# Two Helices Against an Acidic Ridge: Designing a Minibinder for a Ferredoxin-Type Domain

The patch of target covered by this binder is strikingly acidic. It is a helix crowded with glutamate, joined by an aspartate and a leucine, which runs into a loop carrying one more glutamate. Negative charge dominates, and greasy footholds are few. A binder here has to answer that charge while still finding something to pack against.

The target is a 2Fe-2S ferredoxin-type domain-containing protein; the sequence used may be one domain of it. Proteins of this family hold an iron-sulfur cluster and typically carry electrons. The binder is a 65-residue minibinder that meets the target with two helices, both rich in arginine and lysine.

Every structure and every effect described here is computed by structure prediction, not measured, so whether any of these designs really binds is unknown.

Target sequence: MTDIRRADVLDPEAPDTADPRIVVIDRDGEHHRLDWEPDQSLMEVLRDNGLPILASCGGTASCATCHVFLDPQVTAELGERSEDEQELLEETESFDTARSRLSCQVERSTALDGITVTLAPEE

Starting binder sequence: GPYYLYYKYKYIRMKIIALLRYIRMKIRRLGGEEGERLMRKKRRISRKIMEFFRYIRERIMRLMQ

A model of the two together, with the target as the first chain:
């Protein structure tokens, strides 16, 4: 009952400050707040919301265009990239060891609630 | 000029990467133990090719400075 917080005077746009939605920064620098459903990979979230990510996943040549940057701590928590993912990423000029992932290889988990995802440059 | 060299580098690199990805697809369709062995060899070769392109890029970028 003594749990009345400043949250009651929240920004009208965001009454709940514990938003699990991801924030995607596109190639124009615009921010998109997206819902991530348990049955979607990160690439599927981006594609289904109209961001310029090719539709296929699973390590094909089209998955190389699903390159995104995640914060280094998020990338570290996801663990090592597979040999296939590493090879595809190394073929990009924007590859960044600390931040780069192929979004088709990223599955939803609560550890990823609220993260920021930045689309890598087109190549 | 040096910008022409950078354009040629980008073009040739793009074509080689397309070929490497095509070969990867063919090896993956082969599958099995033979496919795994060929994939390891392909990866070693691909890494050397990409190292060569990075070296060439660095030299071109110095000319552009």
């Amino acid at each position: 009952m003594t749990d009345i917080r400043r949250a009651d005077v929240l920004d009208p746009e965001a009454p709940d400050t514990a938003d699990p939605r991801i924030v995607v920064i596109d190639r124009d620098g615009e921010h998109h707040r997206l819902d991530w459903e348990p049955d979607q990979s990160l690439m599927e979230v981006l594609r289904d919301n109209g961001l310029p990510i090719l539709a296929s996943c699973g390590g094909t040549a089209s998955c190389a265009t699903c390159h995104v940057f995640l914060d280094p701590q998020v990338t570290a928590e996801l663990g090592e990239r597979s040999e296939d993912e590493q090879e595809l990423l190394e073929e990009t000029e924007s590859f960044d060891t600390a931040r780069s992932r192929l979004s088709c290889q990223v599955e939803r988990s609560t550890a990823l609630d609220g993260i920021t995802v930045t689309l890598a440059p087109e190549e | 000029g040096p910008y022409y060299l950078y354009y040629k580098y980008k073009y040739i690199r793009m074509k080689i990467i397309a070929l490497l990805r095509y070969i990867r697809m063919k090896i993956r369709r082969l599958g099995g133990e033979e496919g795994e062995r060929l994939m390891r060899k392909k990866r070693r070769i691909s890494r050397k090719i990409m190292e060569f392109f990075r070296y060439i890029r660095e030299r071109i970028m110095r000319l552009m400075q």

On the target, the helix supplies Glu83, Asp84, Glu87, Leu88, Glu90 and Glu91, and the loop supplies Glu93. In the starting model, the binder's first helix reaches them with Tyr9, Lys10, Arg13, Ile17, Arg21, Arg24 and Arg28. Its second helix adds Lys42, Arg43, Arg47, Met50 and Arg57. Each mutant below is compared with the parent sequence, meaning the best design so far. To test your intuition, pause at each heading and guess.

## 1. K42Y

Lys42, near the start of the binder's second helix, becomes tyrosine. The change is predicted to be damaging, so the starting design remains the parent sequence. Lys42 forms a salt bridge with target Glu87, while the model cannot place Tyr42 reliably. A likely reason is charge: tyrosine is aromatic but neutral, and cannot replace lysine's ionic pairing with a glutamate.

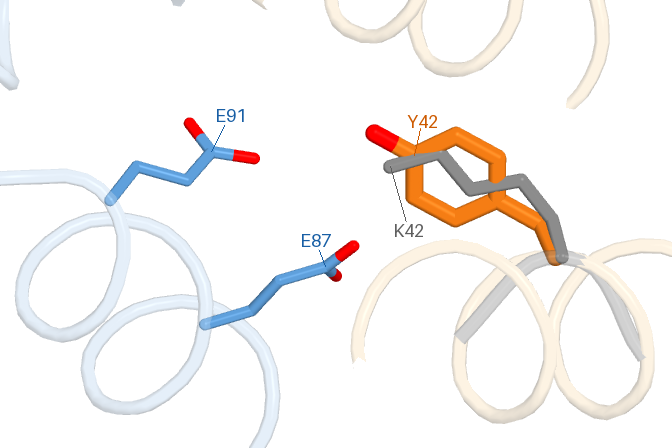
K42Y in close-up, laid onto the earlier design's pose, with the old side chain in gray, the new one in orange and target residues Glu87 and Glu91 in blue. The close-ups each come from a single predicted structure, whose polar contacts are dashed; the description keeps to bonds found in a majority of the models.

## 2. S46G and R47K

Two neighbors on the second helix change together: Ser46 to glycine and Arg47 to lysine. The double mutant is predicted to be tolerated, performing about as well as the parent sequence, which is kept. Ser46 only grazes target Glu87, and Gly46 has no lasting contact at all, so little is given up there. Arg47 has a salt bridge with target Glu90, which Lys47 reduces to a marginal contact. Perhaps the retained positive charge softens that loss, since lysine still suits an acidic neighborhood.

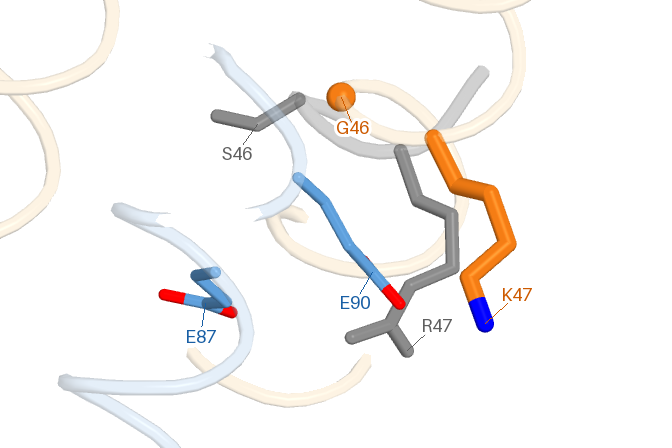
S46G and R47K in close-up, with target residues Glu87 and Glu90.

## 3. R57N

Arg57, toward the far end of the second helix, becomes asparagine. This mutant underperforms badly in silico and is not carried forward. Arg57 makes a salt bridge with Glu93 in the target's loop, whereas Asn57 has no dependable position in the model. Asparagine is shorter and uncharged, which probably leaves Glu93 without a partner from this position.

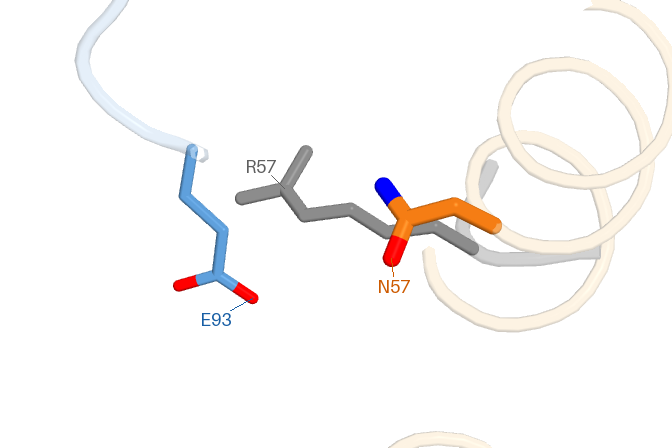
R57N in close-up, with target residue Glu93.

## 4. R13Y and M50N

This mutant combines a change on each helix: Arg13 to tyrosine on the first, and Met50 to asparagine on the second. Together they are computed to be unfavorable, and the parent sequence stands. The side chain of Arg13 hydrogen-bonds to the backbone of target Glu91 and also packs against and pairs with Glu93. Tyr13 keeps the backbone hydrogen bond but loses both contacts with Glu93. Asn50 still packs against Glu91, as Met50 does. Elsewhere, the binder's Lys10 gains packing on Glu93 and Arg24 on Leu88. The missing charge at position 13 may be what hurts, though the pair cannot be separated.

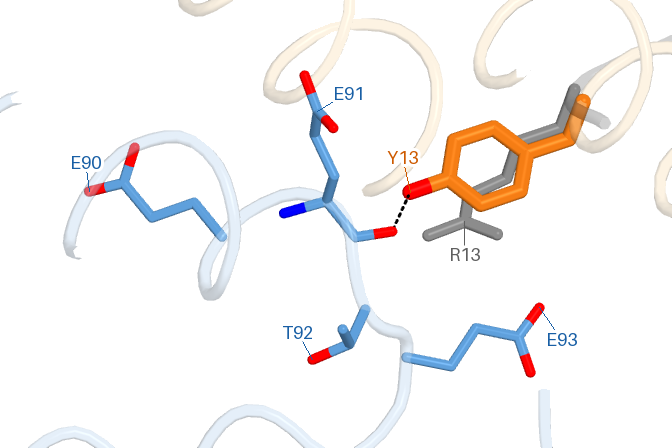
R13Y in close-up, with target residues Glu90, Glu91, Thr92 and Glu93.

## 5. R24M

Arg24, in the later part of the first helix, becomes methionine. The change is predicted to be damaging, and Arg24 stays. It both packs against target Asp84 and forms a salt bridge with it; Met24 finds no settled place. Methionine offers length and grease but no charge, which is probably a poor trade beside an aspartate.

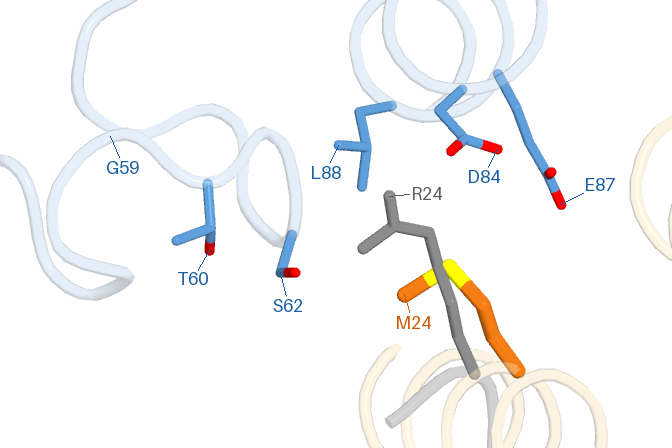
R24M in close-up, with nearby target residues including Asp84, Glu87 and Leu88.

## 6. G35S and R43K

Gly35 becomes serine and Arg43 becomes lysine, both on the second helix. The double mutant underperforms the parent sequence in silico and is set aside. Gly35 has no stable contact with the target, and Ser35 gains none that can be trusted. Arg43 is busier, packing against target Glu83 and pairing with Asp84 and Glu87, but Lys43 is not placed with confidence. Lysine has the same charge, so the inference is that arginine's broader charged group matters here. G35S may also contribute.

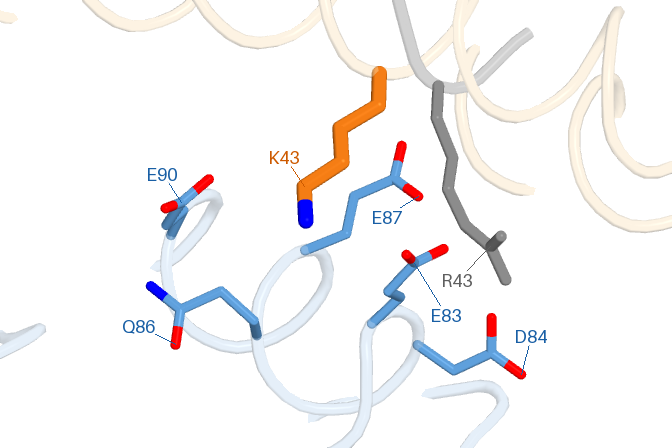
R43K in close-up, with target residues Glu83, Asp84, Gln86, Glu87 and Glu90.

## 7. I17F and R43M

Ile17, in the middle of the first helix, becomes phenylalanine, while Arg43 on the second becomes methionine. The combination is predicted to be severely damaging, so neither change is kept. Ile17 packs against target Glu91, and Arg43 has the contacts with Glu83, Asp84 and Glu87 just described. Neither replacement is modelled in a reliable position. Methionine cannot pair with acids, a plausible part of the problem, but the share due to Phe17 is unknown.

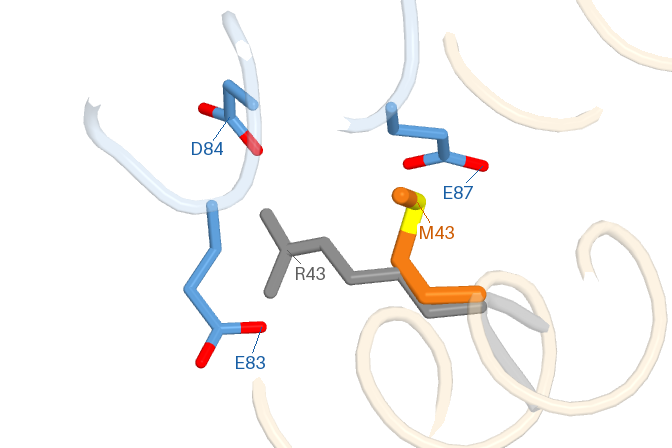
R43M in close-up, laid onto the earlier design's pose, with target residues Glu83, Asp84 and Glu87.

## 8. R13K and S46H

Arg13 on the first helix becomes lysine, and Ser46 on the second becomes histidine. This mutant outperforms the parent sequence in silico and becomes the new parent. Lys13 keeps the hydrogen bond to the backbone of target Glu91 but drops Arg13's packing and salt bridge with Glu93. His46 packs against Glu87 and hydrogen-bonds to Glu91, where Ser46 did almost nothing. Around them, the binder's Tyr6 gains a hydrogen bond to Glu93 and Met50 packs on Glu90, while Arg24 lets go of Asp84. Histidine's larger, polar ring may explain the gain, although the two changes were only modelled together.

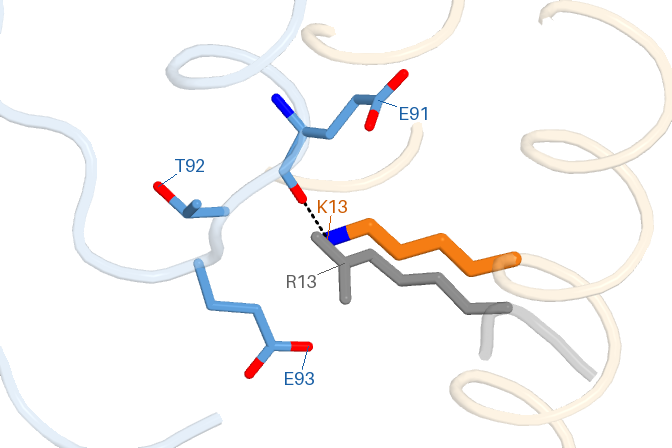
R13K in close-up, with target residues Glu91, Thr92 and Glu93.

## 9. K10V and R28H

Two basic residues of the first helix change: Lys10, near its start, to valine, and Arg28, near its end, to histidine. The double mutant is predicted to be strongly damaging, and the parent sequence is unchanged. Lys10's salt bridge with target Glu93 and Arg28's with Asp84 both vanish, with no steady contact in their place. Arg24 now pairs with Asp84, but gives up Glu87 to do so, and Tyr6 and Arg57 lose contacts with Glu93. Losing positive charge at both ends of the helix is the likely cause, since valine has none and histidine is often neutral.

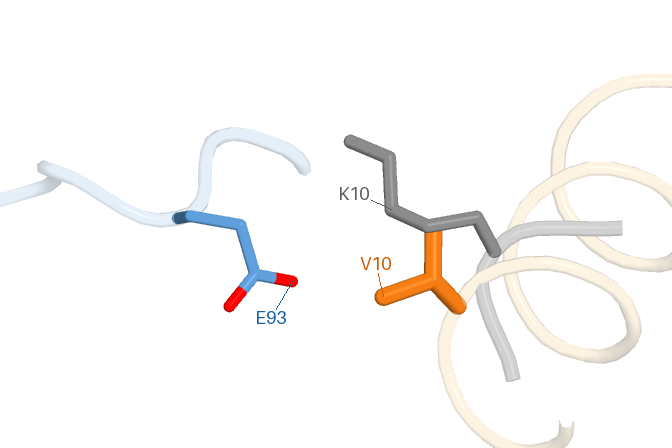
K10V in close-up, with target residue Glu93.

## 10. R21K and R47K

Arg21 on the first helix and Arg47 on the second both become lysine. Together, the changes are computed to be highly unfavorable, and both arginines remain. Arg21 pairs with target Glu91; Arg47 packs against Glu90 and pairs with it. Neither lysine has a trustworthy position. Lysine's smaller charged group may hold these glutamates less well. R47K was tolerated earlier alongside S46G, which raises suspicion about R21K, but the parent sequence has changed since and the two are not tested apart.

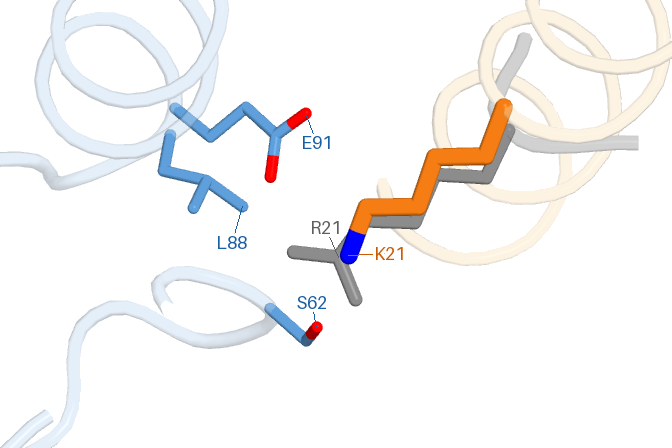
R21K in close-up, with target residues Ser62, Leu88 and Glu91.

## 11. K13R and R57V

Lys13 returns to arginine, and Arg57 on the second helix becomes valine. The pair underperforms by a wide margin in silico and is dropped. Arg13 keeps the hydrogen bond to the backbone of target Glu91 and adds packing on Glu93, so contacts give no sign of harm there. Arg57 packs against Glu93 and pairs with it, whereas Val57 scarcely reaches it. Valine is short and uncharged, which makes R57V the likelier culprit, though this is not isolated.

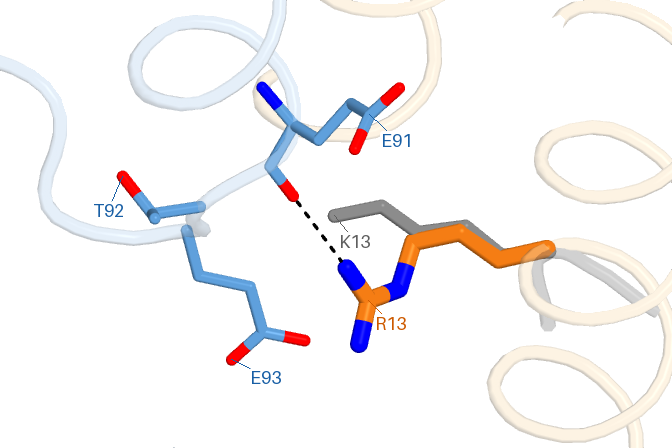
K13R in close-up, with target residues Glu91, Thr92 and Glu93.

## 12. H46R

His46, facing the target's helix from the binder's second, becomes arginine. Alone, this change is predicted to be severely damaging, so histidine stays. His46 packs on target Glu87 and hydrogen-bonds to Glu91; Arg46 has no well-defined placement. Positive charge should suit these glutamates, so the trouble may be size: arginine is longer and more flexible than histidine's compact ring.

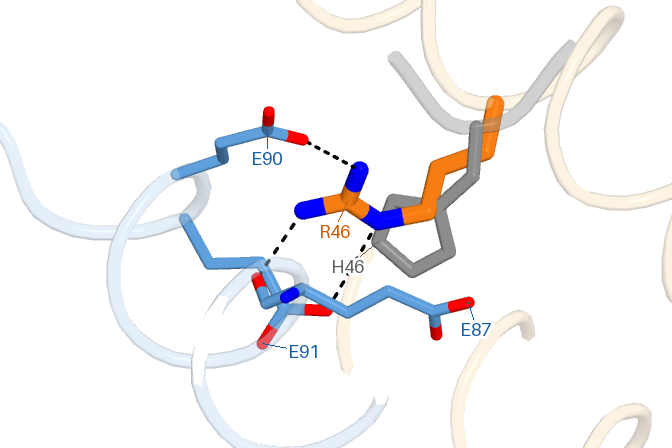
H46R in close-up, with target residues Glu87, Glu90 and Glu91.

## 13. K42Y

Lys42 is again replaced by tyrosine, now with Lys13 and His46 in the background. This time the change is predicted to be advantageous, and Tyr42 enters the parent sequence. The contacts alone would not suggest it: Lys42's salt bridge with target Glu87 shrinks to a glancing touch, and Tyr6 loses its hydrogen bond to Glu93. One possibility is that Glu87, now also contacted by His46, no longer needs the lysine. That would account for tolerance better than for improvement, which stays unexplained.

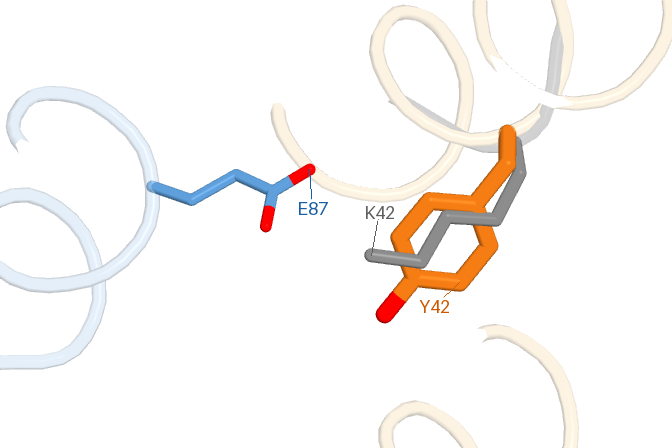
K42Y in close-up, with target residue Glu87.

## 14. R57N and E58R

Adjacent residues late in the second helix change: Arg57 to asparagine and Glu58 to arginine. The double mutant is computed to be favorable, and both changes are carried forward. Asn57 swaps the salt bridge with target Glu93 for packing against it. Arg58 makes no steady contact, and neither did Glu58. Meanwhile, the binder's Arg54 gains packing on Glu93 and Phe95. Arg54 may thus make up for the charge lost at position 57, where asparagine alone fared so poorly in the starting design.

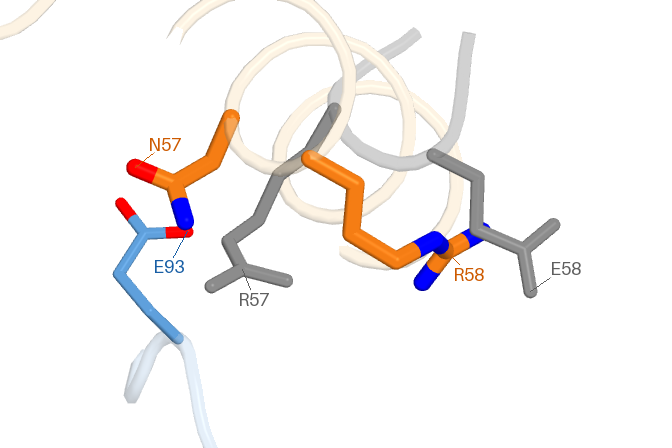
R57N and E58R in close-up, with target residue Glu93.

## 15. E33K and F52K

Glu33, at the beginning of the second helix, and Phe52, further along it, both become lysine. The pair is predicted to be heavily damaging and is rejected. None of these side chains, old or new, has a steady contact with the target. The losses appear on the first helix instead: Tyr9 no longer touches Glu93, and Lys13 loses its hydrogen bond to the backbone of Glu91. An indirect effect on the binder's own shape is possible, as lysine is a drastic replacement for a large, greasy phenylalanine, but the contacts do not prove it.

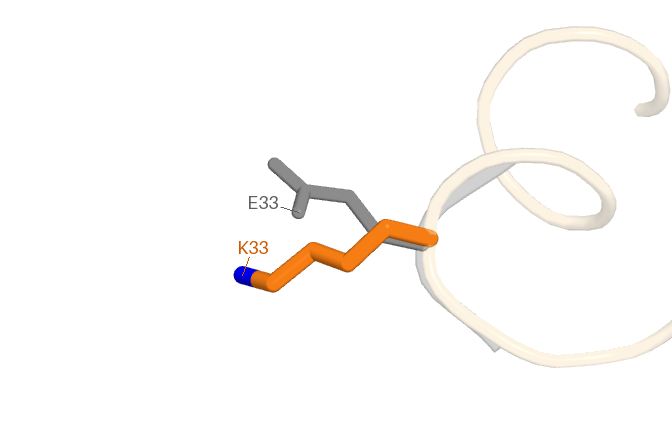
E33K in close-up, with the old binder laid onto the new pose and no target residue close enough to show.

## 16. E33K and N57R

Glu33 becomes lysine again, this time with Asn57 returned to arginine. The combination underperforms the parent sequence in silico, which therefore keeps Glu33 and Asn57. Arg57 recovers its salt bridge with target Glu93, but Arg54 loses its packing on Glu93 and Phe95. Two like-charged arginines may crowd each other around that glutamate. Lys33 still touches nothing, and its part in the result is unclear.

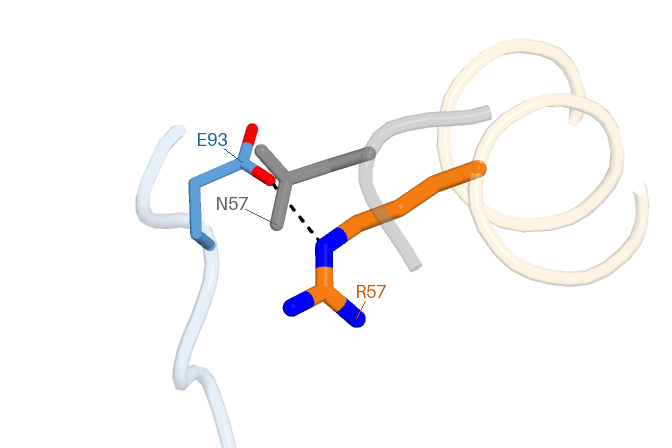
N57R in close-up, with target residue Glu93.

## The best design

The overall best is the mutant from the fourteenth round, carrying R13K, K42Y, S46H, R57N and E58R. It is predicted to be far better than the starting design, with a confidently modelled interface.

Best binder sequence: GPYYLYYKYKYIKMKIIALLRYIRMKIRRLGGEEGERLMRKYRRIHRKIMEFFRYINRRIMRLMQ

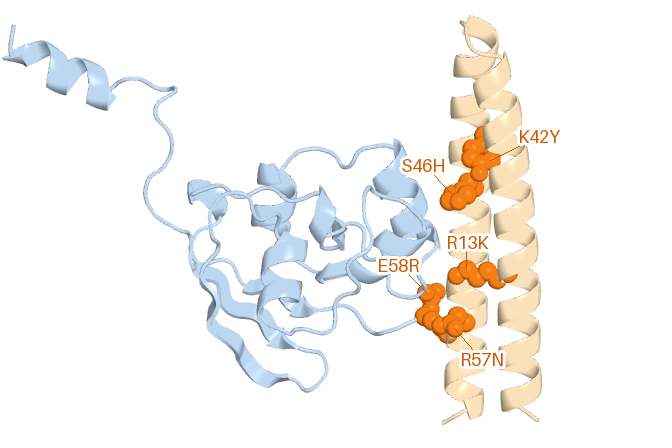
The whole complex, with the target in pale blue, the binder in pale orange and the side chains that differ from the start as orange spheres.

## What this target wants from a binder

The predictions favor a binder that spreads positive charge along both helices. On the first, Lys10, Arg21, Arg24 and Arg28 pair with target Glu93, Glu91, Glu87 and Asp84 in turn. Arg24 has the clearest support, because methionine was damaging there on its own; the others were only changed in pairs. Position 13 wants a basic side chain that reaches the backbone of Glu91, and lysine serves in the best design.

On the second helix, Arg43 and Arg47 face Glu83 and Glu90. Lysine is not a dependable substitute for arginine, though at 47 it was tolerated in one pairing. Position 46 favors histidine, compact and polar, over arginine. Ile17 and Met50 supply packing against the glutamates, but their best side chains remain unsettled.

Context decides the rest. Tyrosine at 42 and asparagine at 57 both look damaging in the starting design, yet belong to the best one, asparagine having arrived together with E58R. A rejected change can deserve a second try once its neighbors differ.

What to avoid, on these predictions, is stripping charge from residues that face the acids, or assuming that any positive side chain will do. Caution also applies away from the interface: both mutants with E33K did worse, one of them also losing Phe52, even though neither position touches the target.